The target is a GNAT family acetyltransferase from Gammaproteobacteria.

Target sequence: MSIYELEHAVFRETKKTFNLNSFEENKLALVCLINQAHTDINIYSHTLNPLVFDTEAVIFACEQFCLKNHRTHINILVNETRPITRISHRLLGLSHRFSSSISFKKVAAASPPREDDFVCFDKSAYLQIPNYQHYVGLCNFSDADRTAQFLSYFKSAWEISSPDIELRSLPL

Starting minibinder sequence: DPDFVEFLKILAPVEDPELALGMSVQFNIQVNDHARRRGRAAASASKKRIDKDYKRDMKAKLKRFREVVKRNNAAQQ

Backbone model:
Amino acid sequence: MSIYELEHAVFRETKKTFNLNSFEENKLALVCLINQAHTDINIYSHTLNPLVFDTEAVIFACEQFCLKNHRTHINILVNETRPITRISHRLLGLSHRFSSSISFKKVAAASPPREDDFVCFDKSAYLQIPNYQHYVGLCNFSDADRTAQFLSYFKSAWEISSPDIELRSLPL
Amino acid sequence: DPDFVEFLKILAPVEDPELALGMSVQFNIQVNDHARRRGRAAASASKKRIDKDYKRDMKAKLKRFREVVKRNNAAQQ
């Protein structure tokens, strides 16, 4: 895989699975996908790894996504809240600035456990880190079938989850 | 390209490489989307409309970038 091919991939058209072998490649893929998504971004992540999600490039892309129109929404489902609140994660701060567009929830204990992190872009594209402790991933800009599988889990987990009090509070 | 020149002027005071990356990706997507749509258009009238939409959208994007740079600089003071 070349960085050039990733930077030129087209949402809902490029049917290639890209291998992402570093934090930088995962960050670039995430930024490219966020900037091309239209309506919904669904983030399932154990800790919202700050080396990717708490970077100005990703925060800027998320902010611009929220400003596209009134229908955009980012749903964030996390397993562990303490790493996020401890560092005052900028995606959490953004969610307070865009409270009608960004929703945070904590995974319920009843949800089946998974080893991966994944992000879905509308119903069309995904980025997956198969083991969240080793941030090597893959993405595809046009794979509705696999994206639907991720979204099936996300929807079920989201429905039984609840807002965590720590995620709603800003540090004073 | 005058849009690219203007974009470089906006980037010049940006010291944060992450913000510069984010802006560059968005700029390139808009340029590449325009070229792809224009290349696929069969009629001159469609090309004219595509070019007009691009000019409007790029002007709005560059204005937004200037606002982000101003906000970022103010936050650092």

All structures and outcomes here are computed rather than measured, so every statement about binding rests on a prediction of the interface.

## Round 1: Position 18

The first change is E to D at position 18, in the binder's second helix. E18 packs against the target's K27 and E56 and forms a salt bridge with K27, but lies near the like-charged E24. The variant's predicted affinity is higher than that of the starting design, making it the current lead.

D18 keeps the salt bridge, contacts E56 and A57, and is no longer close to E24. The shorter side chain probably preserves the attraction while easing the repulsion.

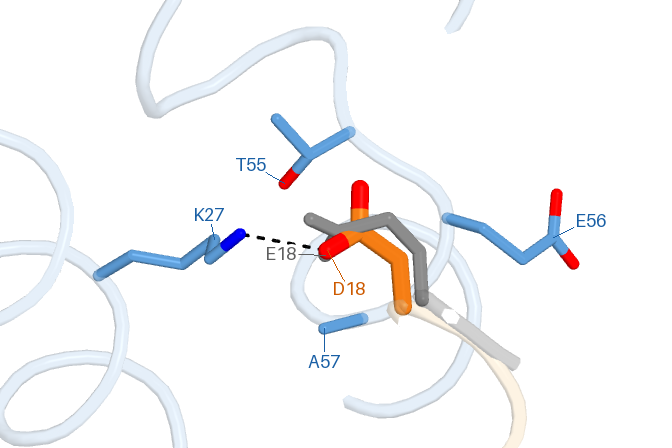
E to D at position 18 beside K27, T55, E56 and A57, with the old side chain gray, the new one orange and target residues blue. Throughout, dashed lines are the polar contacts of just the one model drawn; some don't hold up in repeat predictions, and the text doesn't count them.

## Round 2: Position 25

The change V to L at position 25 replaces a second-helix residue resting on the target's V31 and C32. With it, predicted binding rises relative to the current lead, and the change is kept.

L25 exchanges C32 for E7 and L28 while retaining V31, suggesting that leucine's extra reach suits this largely hydrophobic patch. Elsewhere, the binder's D18 gains a hydrogen bond to the backbone of A57, and its R64 packs against L67.

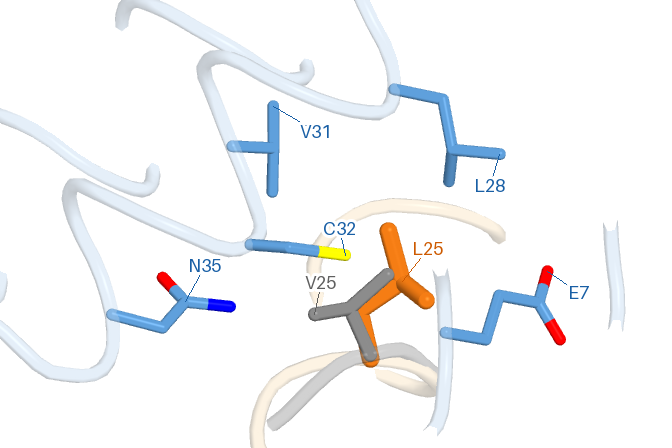
V to L at position 25, with target residues E7, L28, V31, C32 and N35.

## Round 3: Position 32

Further along that helix, N32 only grazes the target's H8, and the change is N to R at position 32. Built from the current lead, this variant is predicted to be much the stronger binder and takes its place.

R32 hydrogen-bonds to Q36 and to the backbone of H8 and A9. Its long side chain seems to deliver donors where asparagine cannot, outweighing the loss of the binder's L25 contact with L28 and its R40 salt bridge with E13.

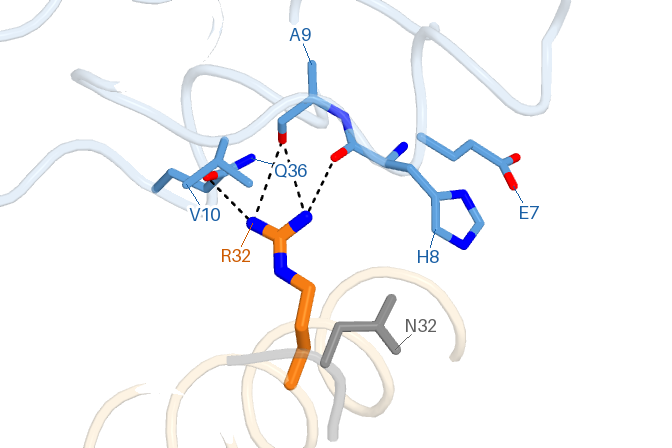
N to R at position 32, with target residues E7, H8, A9, V10 and Q36.

## Round 4: Position 71

In the binder's third helix, R71 forms a salt bridge with the target's E63 while sitting near the positive R97. The change is R to M at position 71. The variant's computed affinity is far lower than the current lead's, and R71 stays.

M71 makes no lasting target contact, and the binder's R64 loses a hydrogen bond to Q64. The salt bridge is apparently worth more than relief from the nearby like charge.

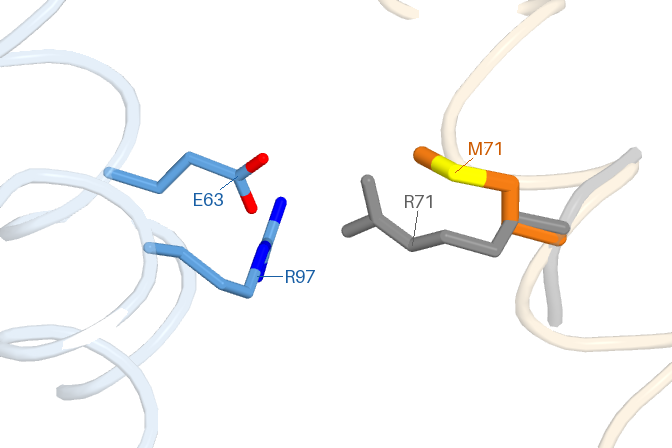
R to M at position 71, with target residues E63 and R97.

## Round 5: Position 25

The binder's L25, now touching the target's E7 and V31, is exchanged for its isomer: L to I at position 25. Modelled binding falls against the current lead, so leucine remains.

I25 touches only V31. Isoleucine, like the original valine, branches close to the backbone, and neither reaches E7. Shape therefore appears to matter here as well as hydrophobicity.

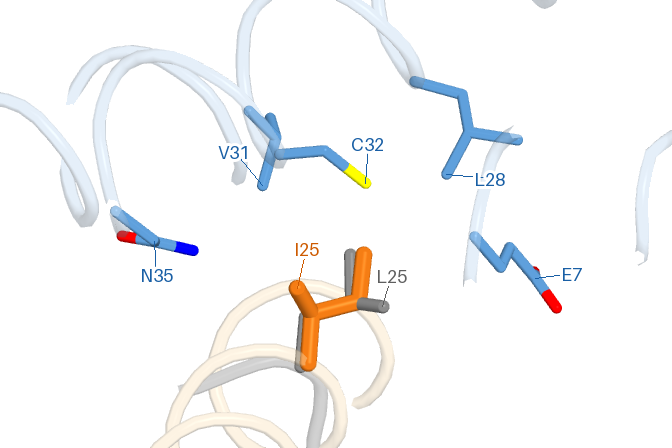
L to I at position 25, with target residues E7, L28, V31, C32 and N35.

## Round 6: Position 26

The binder's Q26 hydrogen-bonds to the target's N35 and packs against N35, F60 and Q64. The change Q to H at position 26 yields a variant expected to bind more strongly than the current lead, and it is carried forward.

H26 has the same partners, so its contacts alone do not explain the gain. Its rigid ring may settle the surrounding helix, since the binder's L25 regains L28 and its I29 gains N35, although its R64 loses the hydrogen bond to Q64.

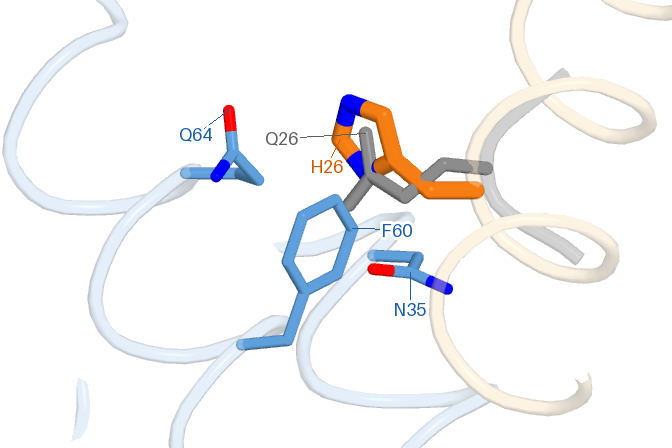
Q to H at position 26, with target residues N35, F60 and Q64.

## Round 7: Position 52

The change K to R at position 52 concerns a third-helix residue with no persistent target contact. Predicted affinity is about the same as the current lead's, and K52 is retained.

R52 also stays clear of the target, so exchanging one positive side chain for another presumably has little to act on.

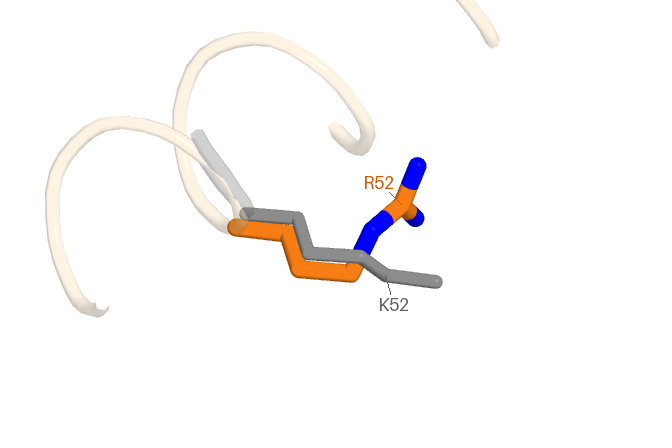
K to R at position 52, with no target residue near enough to draw.

## Round 8: Position 24

The binder's S24 lies in the second helix, without a regular partner on the target. With S to T at position 24, computed binding is essentially level with the current lead, which stands.

T24 finds no partner either. Although it neighbors L25, its added methyl group seems to lie outside the interface.

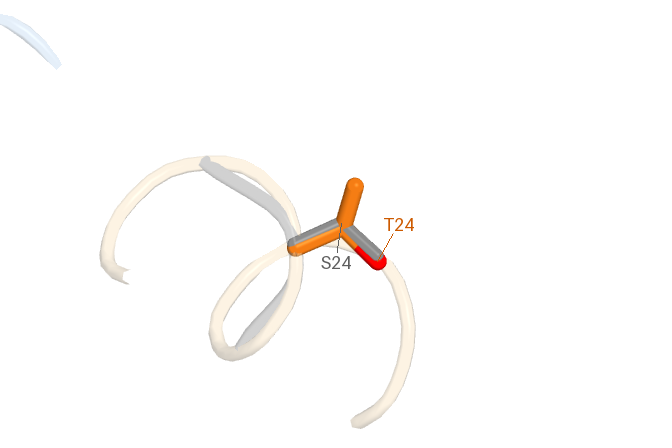
S to T at position 24, with no target residue near enough to draw.

## Round 9: Position 22

The change G to R at position 22 replaces a second-helix glycine that brushes the target's A57 and F60. The variant is predicted to be a far weaker binder than the current lead and is dropped.

No reliable binding arrangement emerges, so its contacts cannot be read. Glycine probably lets the helix approach the target closely here, leaving too little room for arginine.

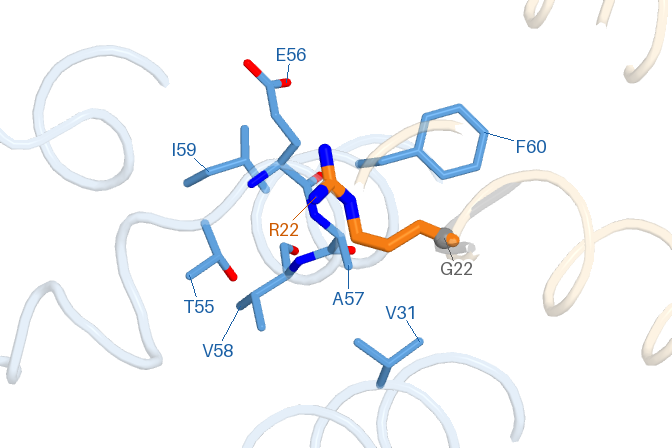
G to R at position 22, overlaid on the earlier design's pose, with target residues including V31, E56, A57 and F60.

## Round 10: Position 30

In the same helix, Q30 makes only glancing contact with the target's N35, and the change is Q to P at position 30. Expected affinity is much lower than the current lead's, so glutamine stays.

The variant cannot be placed on the target with confidence. Proline lacks the backbone hydrogen-bond donor a helix needs, and may distort the segment carrying H26, I29 and R32.

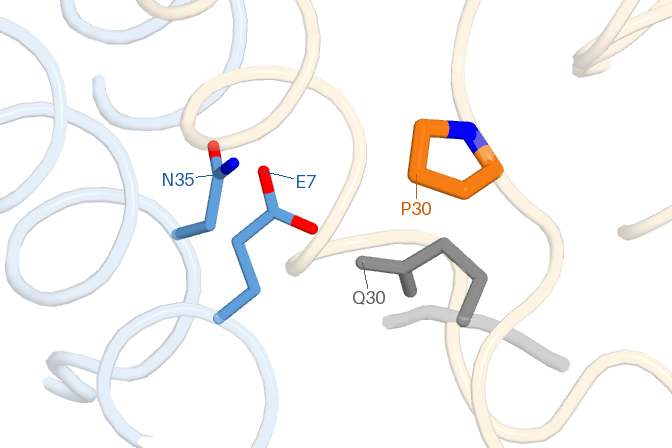
Q to P at position 30, overlaid on the earlier design's pose, with target residues E7 and N35.

## Round 11: Position 70

The change K to A at position 70 trims a third-helix side chain that does not consistently meet the target. Modelled binding is roughly unchanged from the current lead, and the change is not adopted.

A70 likewise makes no sustained contact. Unlike the charge on neighboring R71, this one appears dispensable.

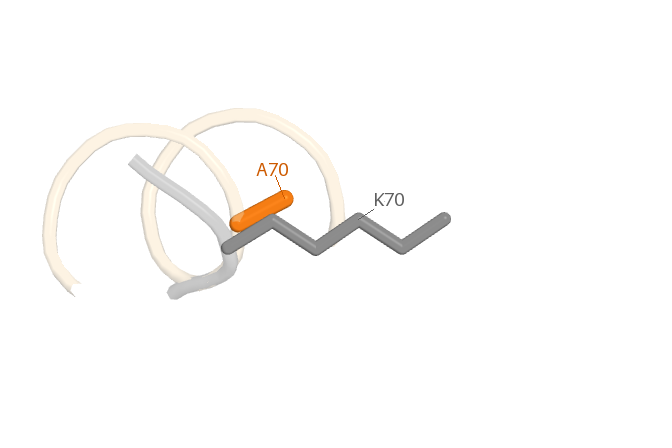
K to A at position 70, with no target residue near enough to draw.

## Round 12: Position 19

Early in the binder's second helix, L19 lies against the target's E56 and F60. The change L to F at position 19 gives a weaker predicted binder than the current lead, and L19 is kept.

F19 touches the same residues, leaving the decline unexplained by contacts. The larger, flatter ring may simply fit less comfortably.

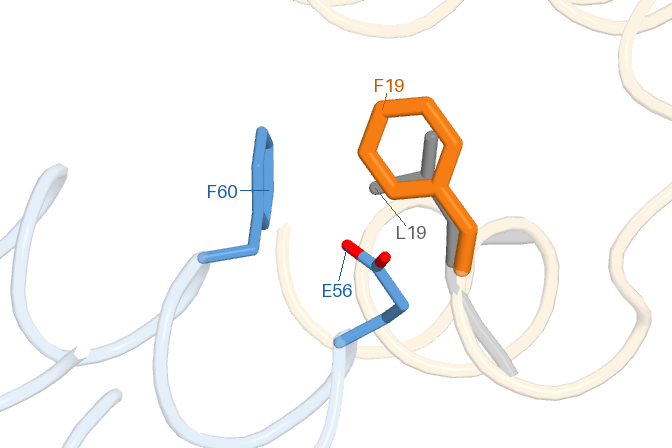
L to F at position 19, with target residues E56 and F60.

## Round 13: Position 32

The change R to V at position 32 replaces the arginine that hydrogen-bonds to the target's Q36 and the backbone of H8 and A9. The variant's predicted affinity is far below the current lead's, and R32 remains.

The model offers no dependable placement. Valine's side chain cannot form those bonds, but the original asparagine also lacked them and still docked, so valine's branched, nonpolar shape may carry a further cost.

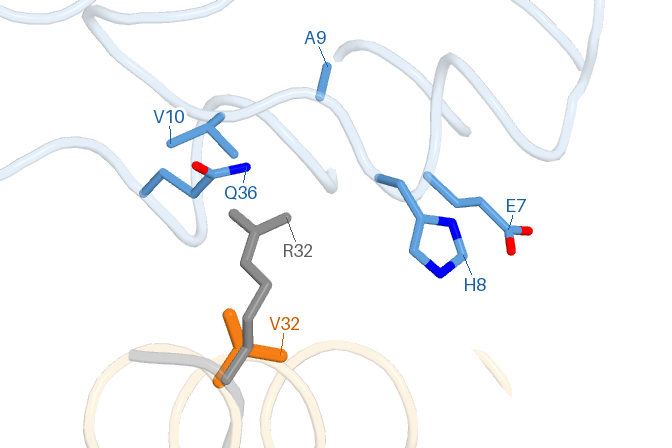
R to V at position 32, overlaid on the earlier design's pose, with target residues E7, H8, A9, V10 and Q36.

## Round 14: Position 65

From the binder's third helix, F65 packs against the target's F60. With F to L at position 65, computed binding declines relative to the current lead, which is retained.

L65 still meets F60, but the binder's H26 no longer packs against N35. The aromatic ring plausibly covers F60 better and helps support the second helix.

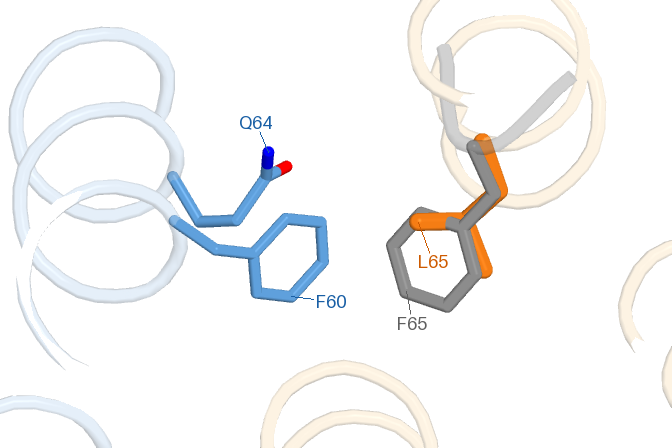
F to L at position 65, with target residues F60 and Q64.

## Round 15: Position 18

The binder's D18 now contacts the target's K27, E56 and A57, forming a salt bridge with K27 and hydrogen bonds to the backbone of E56 and A57. The change is D to L at position 18. This variant is expected to bind much more weakly than the current lead and is set aside.

L18 touches K27 and L28 without those polar bonds, and the binder shifts. Its L25 trades E7 and L28 for N35, while its R71 and N72 make new contacts with E56. The carboxylate therefore seems to anchor this end of the helix.

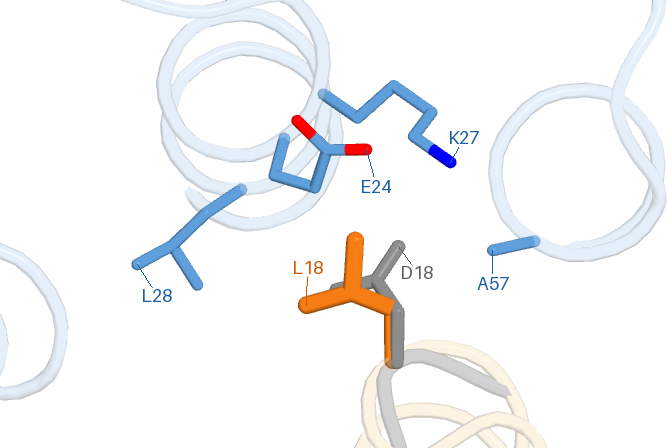
D to L at position 18, with the old binder overlaid on the new pose beside target residues E24, K27, L28 and A57.

## What the predictions favor

The best design is the lead from round 6, combining D18, L25, H26 and R32. It has a confidently modelled interface and is predicted to bind far better than the starting design.

Final sequence: DPDFVEFLKILAPVEDPDLALGMSLHFNIQVRDHARRRGRAAASASKKRIDKDYKRDMKAKLKRFREVVKRNNAAQQ

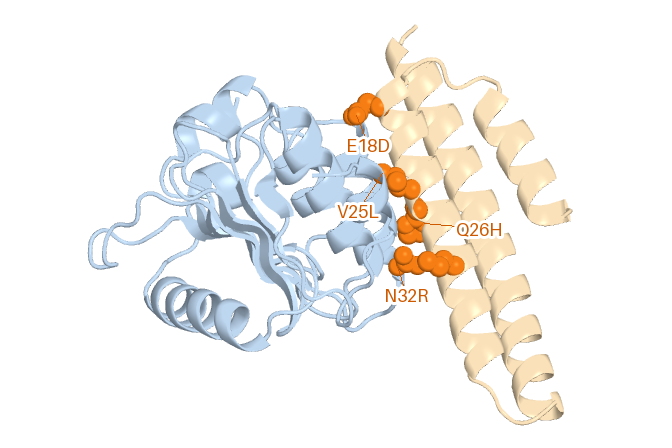
The final complex, with the target pale blue, the binder pale orange and side chains that differ from the start as orange spheres.

The predictions favor a hydrophobic center held between polar anchors. The target's F60 is covered by the binder's L19, M23, H26, F65 and V68, with leucine preferred to phenylalanine at 19 and the reverse at 65. Leucine at 25 suits the patch formed by E7, L28 and V31, and histidine at 26 supplies both a ring and a hydrogen bond to N35. The anchors are a short acid at 18 for K27 and the nearby backbone, arginine at 32 for Q36 and the backbone of H8 and A9, and a positive side chain at 71 for E63.

The same predictions argue against nonpolar replacements of these anchors, branching near the backbone at 25, bulk at 22 and proline within the second helix. The changes tried at binder positions 24, 52 and 70, which lack steady target contacts, make little computed difference.